# Designing a minibinder for a ribbon-helix-helix protein

The target is a ribbon-helix-helix domain-containing protein from Alphaproteobacteria.

Target sequence: MSSDVRKRSVTIAGHRTSFSLEDAFWSELQGIATRRDMAIAELVAEVDEGRDGNLSSALRLYVLANLQGRLGRDRDPDMPSGHEEAPEDQ

Starting binder: SPEEREANAMSFDQLRRAFKRLLQRYIRRGGDPVIARILQDALDIVEHEGPERAVLKQAYKLLKALEAQ

Predicted structure:
Amino acid sequence: MSSDVRKRSVTIAGHRTSFSLEDAFWSELQGIATRRDMAIAELVAEVDEGRDGNLSSALRLYVLANLQGRLGRDRDPDMPSGHEEAPEDQ
Amino acid sequence: SPEEREANAMSFDQLRRAFKRLLQRYIRRGGDPVIARILQDALDIVEHEGPERAVLKQAYKLLKALEAQ
Repeated sequence: MSSDVRKRSVTIAGHRTSFSLEDAFWSELQGIATRRDMAIAELVAEVDEGRDGNLSSALRLYVLANLQGRLGRDRDPDMPSGHEEAPEDQ
Repeated sequence: SPEEREANAMSFDQLRRAFKRLLQRYIRRGGDPVIARILQDALDIVEHEGPERAVLKQAYKLLKALEAQ
């Protein structure tokens, strides 16, 4: 049994939605919601709506992608560049 | 991205081993303990519950970006 995995639930559009998430992922997800001025249930709903797989996996991917995006703002971007500098020698 | 192409070119086992080596190096270099814990949880998921290649790939990309800092 994973020591930090816990069952969690939120209500999305009147439906109780459950998922399992490790404490570190959950804590980071809460931090993301706070930075976005969203309730945690709203953020989970956003991920649930756009997900490609089961919700627990989608939430983990969301957390990892968000962390990566934050680092991209401090160095060369990992994401599609809004910085298209030179069309020549590239 | 080049990191994504690199990850896609590896077998699952190759990617898992590469990720593990990079994570160990990140921790050895004094990496952020909160981020290290999240990445360790990602590794544990893929080792225990079957191949979550998407999670492993995204974690690998993040770790490569962290090393570039």

All structures and outcomes here are computed rather than measured, so real binding may differ.

## 1. I38R

The starting binder is our first template. Its I38, on helix 3, rests against target A24, F25, E28 and L67. Would I38R strengthen its grip?

Result: No, the predicted grip is far weaker. No reliable binding pose emerges, probably because this largely nonpolar patch suits a long, charged side chain poorly.

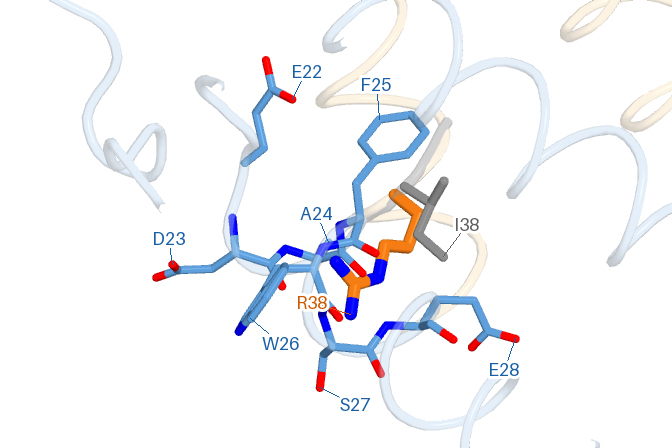
I38R laid onto the template's pose, with the old side chain gray, the new one orange and target residues, including A24, F25 and E28, blue. Only one of the repeated predictions is pictured each time, with dashes for its possible hydrogen bonds; a bond that most other predictions lack is treated as absent in the text.

## 2. I38F

I38F offers that same patch an aromatic ring. Does this design retain, exceed or fall short of the template's binding?

Result: Predicted binding falls far short, again without a dependable pose. Being hydrophobic seems insufficient; isoleucine's size and shape probably matter too.

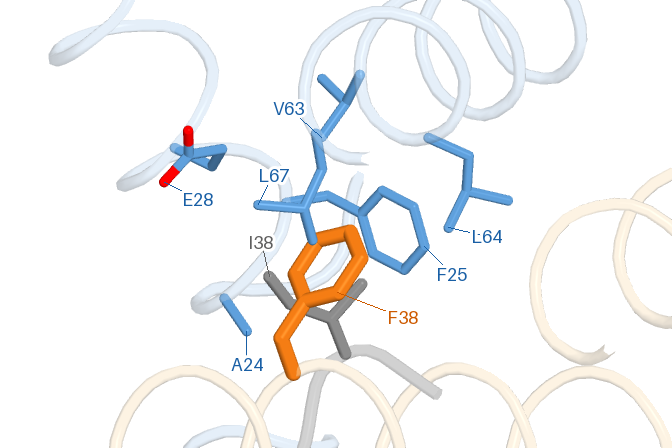
I38F among target A24, F25, E28 and L67.

## 3. D41A

Binder D41, on helix 3, contacts target E22 and F25. True or false: D41A strengthens binding?

Result: True, predicted binding improves greatly, and this design becomes the template. Alanine keeps both contacts, so the gain likely comes from removing a negative charge beside acidic E22 and nonpolar F25.

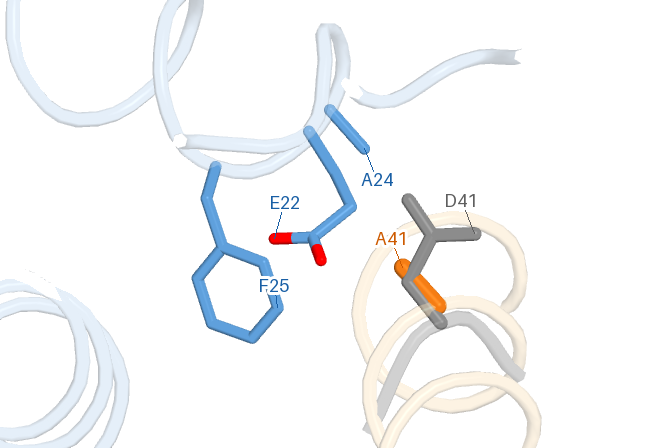
D41A beside target E22, A24 and F25.

## 4. Q58A and L62F

On binder helix 4, Q58 touches target L61 and L64 and hydrogen-bonds to Q68, while L62 meets target L67, Q68 and L71. Would Q58A with L62F tighten the grip?

Result: No, predicted binding stays roughly level, and the template stands. Binder A58 keeps only target L64, F62 preserves leucine's contacts, and binder A42 gains target F25. Losses and gains may cancel.

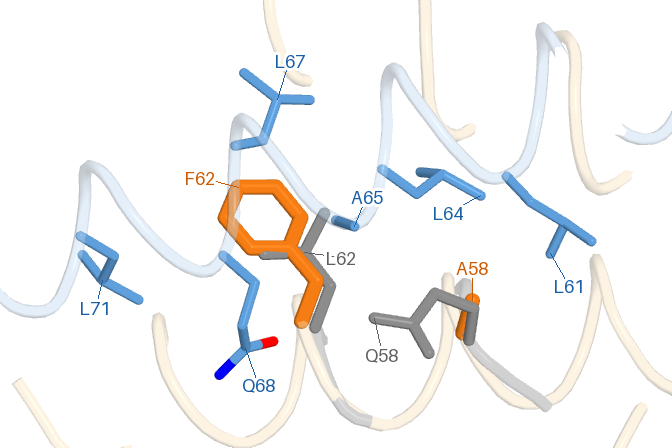
Q58A and L62F facing target L64, L67, Q68 and L71.

## 5. R37I and L39F

On binder helix 3, R37 grazes target D23 and A24, and L39 grazes target L64. How does a design with R37I and L39F compare with the template?

Result: It falls far short in predicted binding. Both new residues remain peripheral. Binder I35 and I45 gain target L71 and F25 respectively, but binder I38 loses target A24, suggesting an unfavorable shift of the helix.

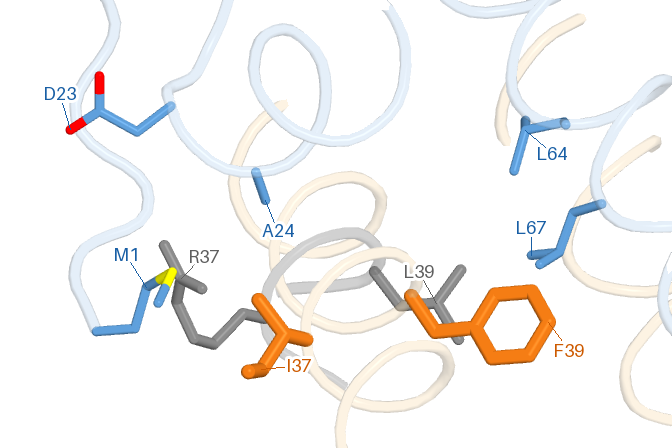
R37I and L39F near target D23, A24 and L64.

## 6. A59R

Binder A59, on helix 4, lightly contacts target L64. True or false: A59R strengthens binding?

Result: False; modelled binding gets much weaker, and the binder's placement becomes uncertain. There is probably little room here for a large side chain.

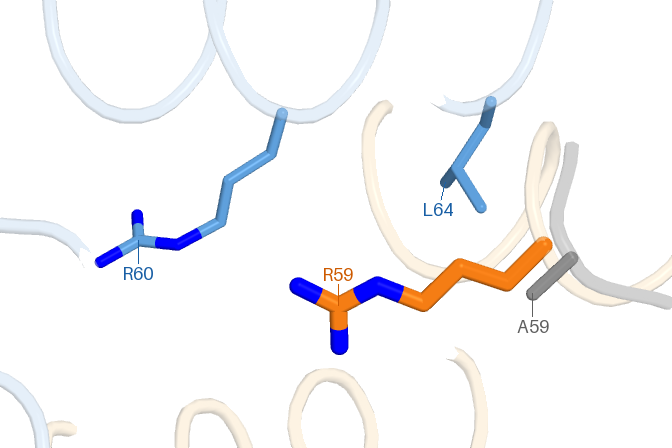
A59R beside target R60 and L64.

## 7. R37L and K61Y

Binder R37 skims target D23 and A24, while binder K61, on helix 4, skims target Q68. Would R37L with K61Y strengthen the grip?

Result: No, they weaken the predicted grip. The new residues only brush target A24 and Q68, and the contacts do not explain the decline.

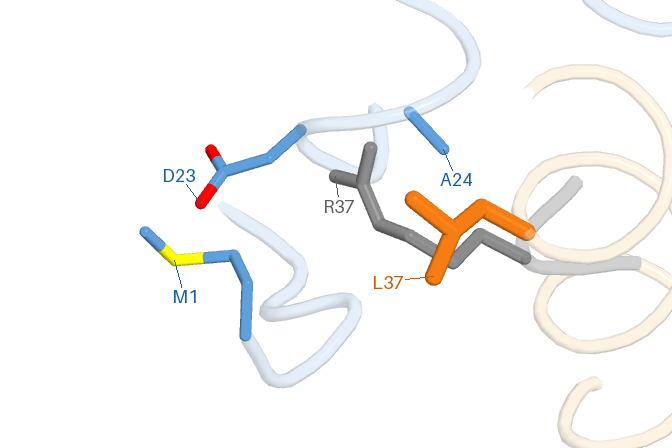
R37L near target M1, D23 and A24.

## 8. Q58S and K61T

Q58S and K61T shorten two binder residues that meet target Q68, the first through a hydrogen bond. Does this design retain, exceed or fall short of the template's binding?

Result: It roughly retains it in the prediction, and the template stays. Binder S58 contacts only target L64, and binder Q69 replaces L62 against target L71. The hydrogen bond appears dispensable.

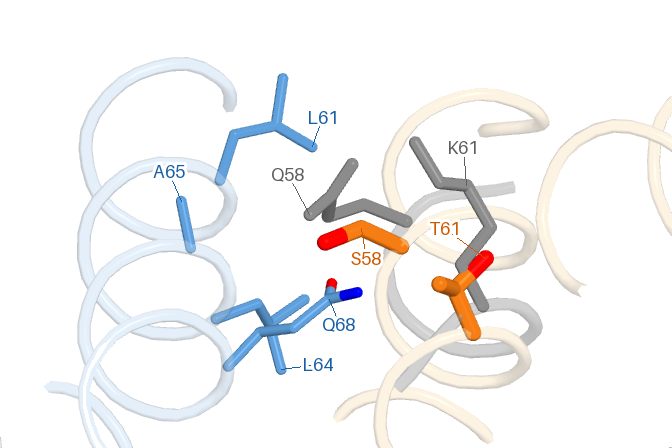
Q58S and K61T opposite target L61, L64, A65 and Q68.

## 9. L39I and A59I

Binder L39 and A59 both lie just within reach of target L64. True or false: L39I with A59I strengthens binding?

Result: False; expected binding is far weaker, with no trustworthy pose. Crowding at position 59 would fit the A59R result, although L39I may contribute.

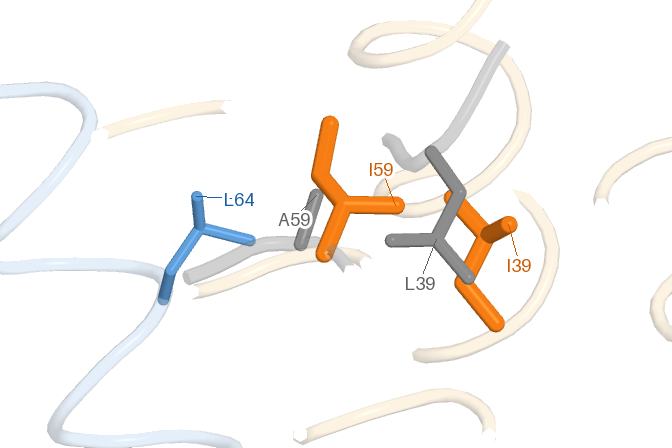
L39I and A59I around target L64.

## 10. E52D and Q58R

Binder E52, in a loop, hydrogen-bonds to target S57, as binder Q58 does to target Q68. Would E52D with Q58R improve the grip?

Result: No, the modelled grip weakens. Both hydrogen bonds survive and binder R58 also reaches target A65, so the contacts offer no clear reason.

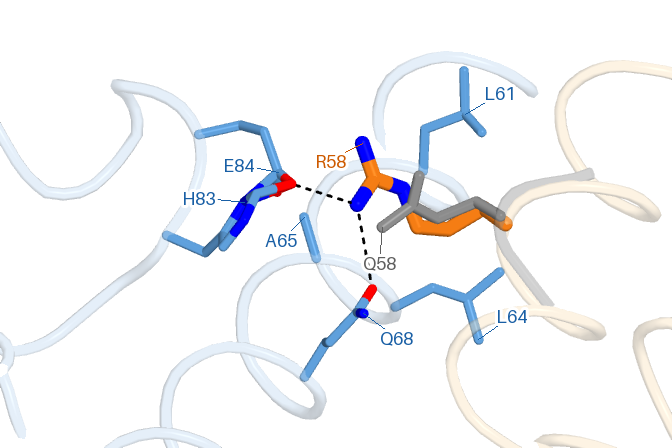
Q58R beside target L61, L64, A65 and Q68.

## 11. A42Y and L62N

Binder A42, on helix 3, brushes target F25, while binder L62 lies against target L67, Q68 and L71. Where do A42Y and L62N leave binding relative to the template?

Result: Predicted binding falls far short, and no convincing pose forms. Tyrosine may overfill a tight space, asparagine may sit poorly among leucines, or both.

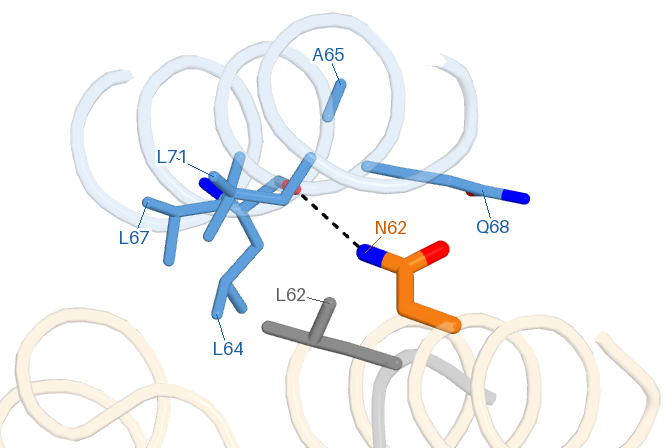
L62N facing target L67, Q68 and L71.

## 12. I45Q and A54V

Binder I45, on helix 3, meets target E22 and R60; binder A54, on helix 4, meets target L61. True or false: I45Q with A54V strengthens binding?

Result: False; computed binding is essentially unchanged, so the template remains. The new residues keep target R60 and L61. Binder A42 gains target F25, and binder E49 no longer sits near the like-charged target E22. These changes may offset lost contacts, such as that between position 45 and E22.

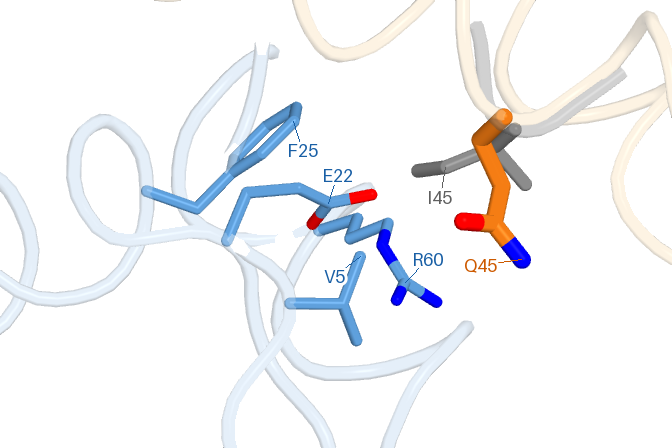
I45Q near target E22, F25 and R60.

## 13. A41L and V55W

Binder A41 touches target E22 and F25, and binder V55, on helix 4, touches target R60 and L61. Would A41L with V55W strengthen the grip?

Result: No, the predicted grip weakens sharply. Binder L41 keeps alanine's partners, while W55 meets target F25, R60 and L64. Binder A54 and L62 lose target L61 and L71 respectively, suggesting that the added bulk displaces helix 4, despite a new salt bridge from binder D32 to target R70.

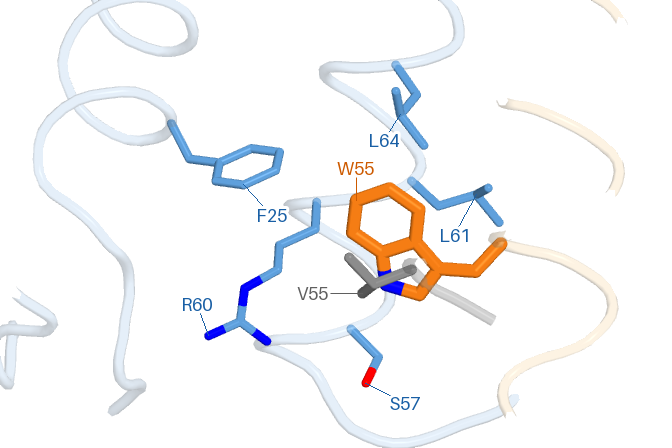
V55W among target F25, R60, L61 and L64.

## 14. I45Y and K61M

Binder I45 contacts target E22 and R60, and binder K61 grazes target Q68. With I45Y and K61M, does the design retain, exceed or fall short of the template's binding?

Result: It exceeds it in the prediction and becomes the template. Binder Y45 lies against target R60 and hydrogen-bonds to S57, while binder M61 stays peripheral. Binder A42 and Q58 gain target F25 and A65, binder V55 loses target R60, and binder E49 is no longer close to target E22. Tyrosine's reach may help, but neither substitution is tested alone.

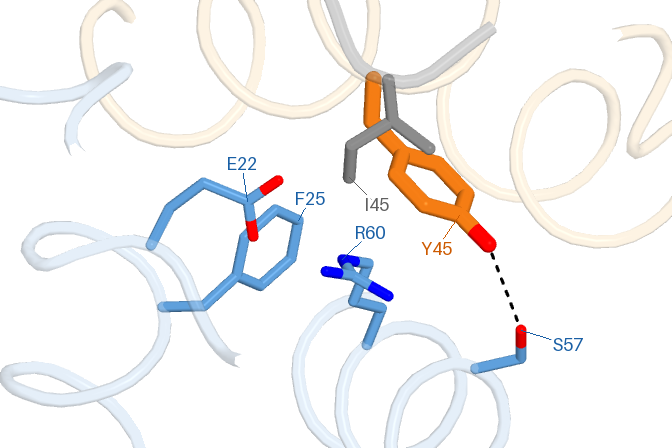
I45Y beside target E22, F25, S57 and R60.

## 15. E4L and A59W

Binder E4, on helix 1, makes no lasting target contact, while A59 now rests against target L64. True or false: E4L with A59W strengthens binding?

Result: False; predicted binding drops steeply, leaving no reliable pose. E4L cannot be excluded, but bulk at position 59 again looks poorly tolerated.

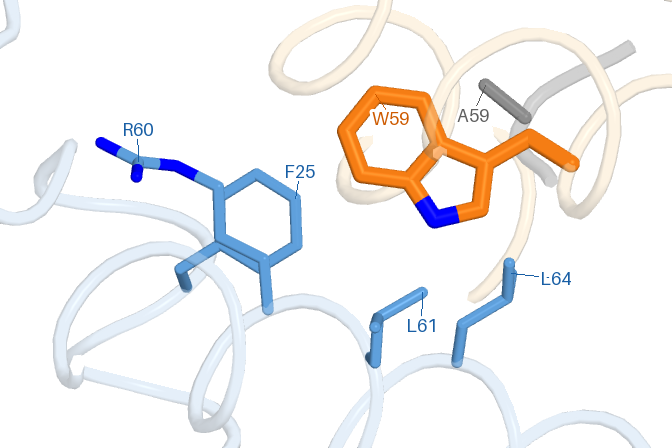
A59W near target F25, R60, L61 and L64.

## 16. E3V and E52D

Binder E3, on helix 1, has no consistent target partner, and binder E52 hydrogen-bonds to target S57. Would E3V with E52D strengthen the grip?

Result: Yes, predicted binding strengthens, and both substitutions are kept. Binder D52 holds the bond to target S57, binder Y45 loses its own, and V3 stays off the interface. The contacts do not explain the gain, and since E52D also appears in the less favorable design 10, neither substitution can take sole credit.

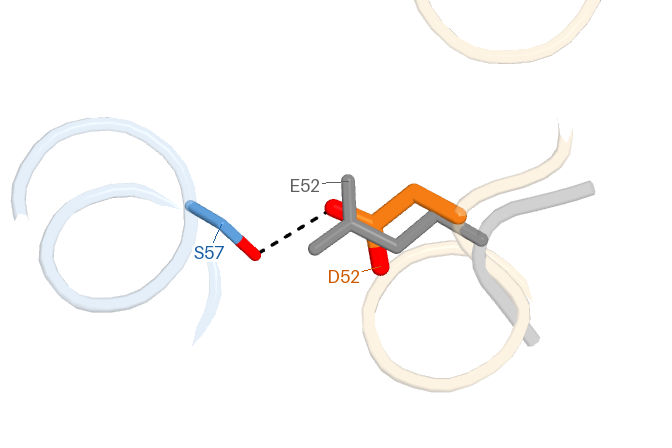
E52D beside target S57.

## What the predictions favor

Design 16 is the best overall. It carries E3V, D41A, I45Y, E52D and K61M, and its predicted binding is far better than the starting binder's.

Final binder: SPVEREANAMSFDQLRRAFKRLLQRYIRRGGDPVIARILQAALDYVEHEGPDRAVLKQAYMLLKALEAQ

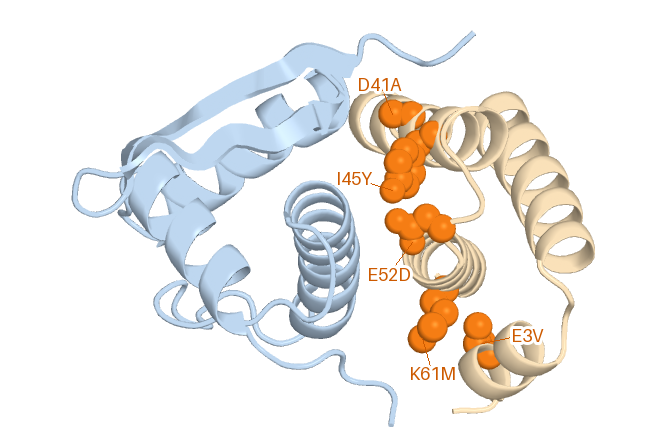
The final complex, with the target pale blue, the binder pale orange and side chains that differ from the start as orange spheres.

The predictions favor a close, largely nonpolar fit along binder helices 3 and 4. On helix 3, they prefer isoleucine at 38 and small, uncharged alanine at 41, which join A42 around target F25. Tyrosine at 45, against target R60, does well in combination with M61. In the loop, either acidic residue at 52 can hydrogen-bond to target S57.

On helix 4, binder A54, V55, A59, L62 and L66 cover the target's leucine strip of L61, L64, L67 and L71. In paired substitutions, position 62 accepts phenylalanine and position 58 accepts smaller residues.

The predictions argue against arginine or phenylalanine at 38, aspartate at 41 and bulk at 59. Less certainly, because the evidence comes from pairs, they also disfavor large rings at 42 or 55, a polar residue at 62 and hydrophobic replacements for binder R37.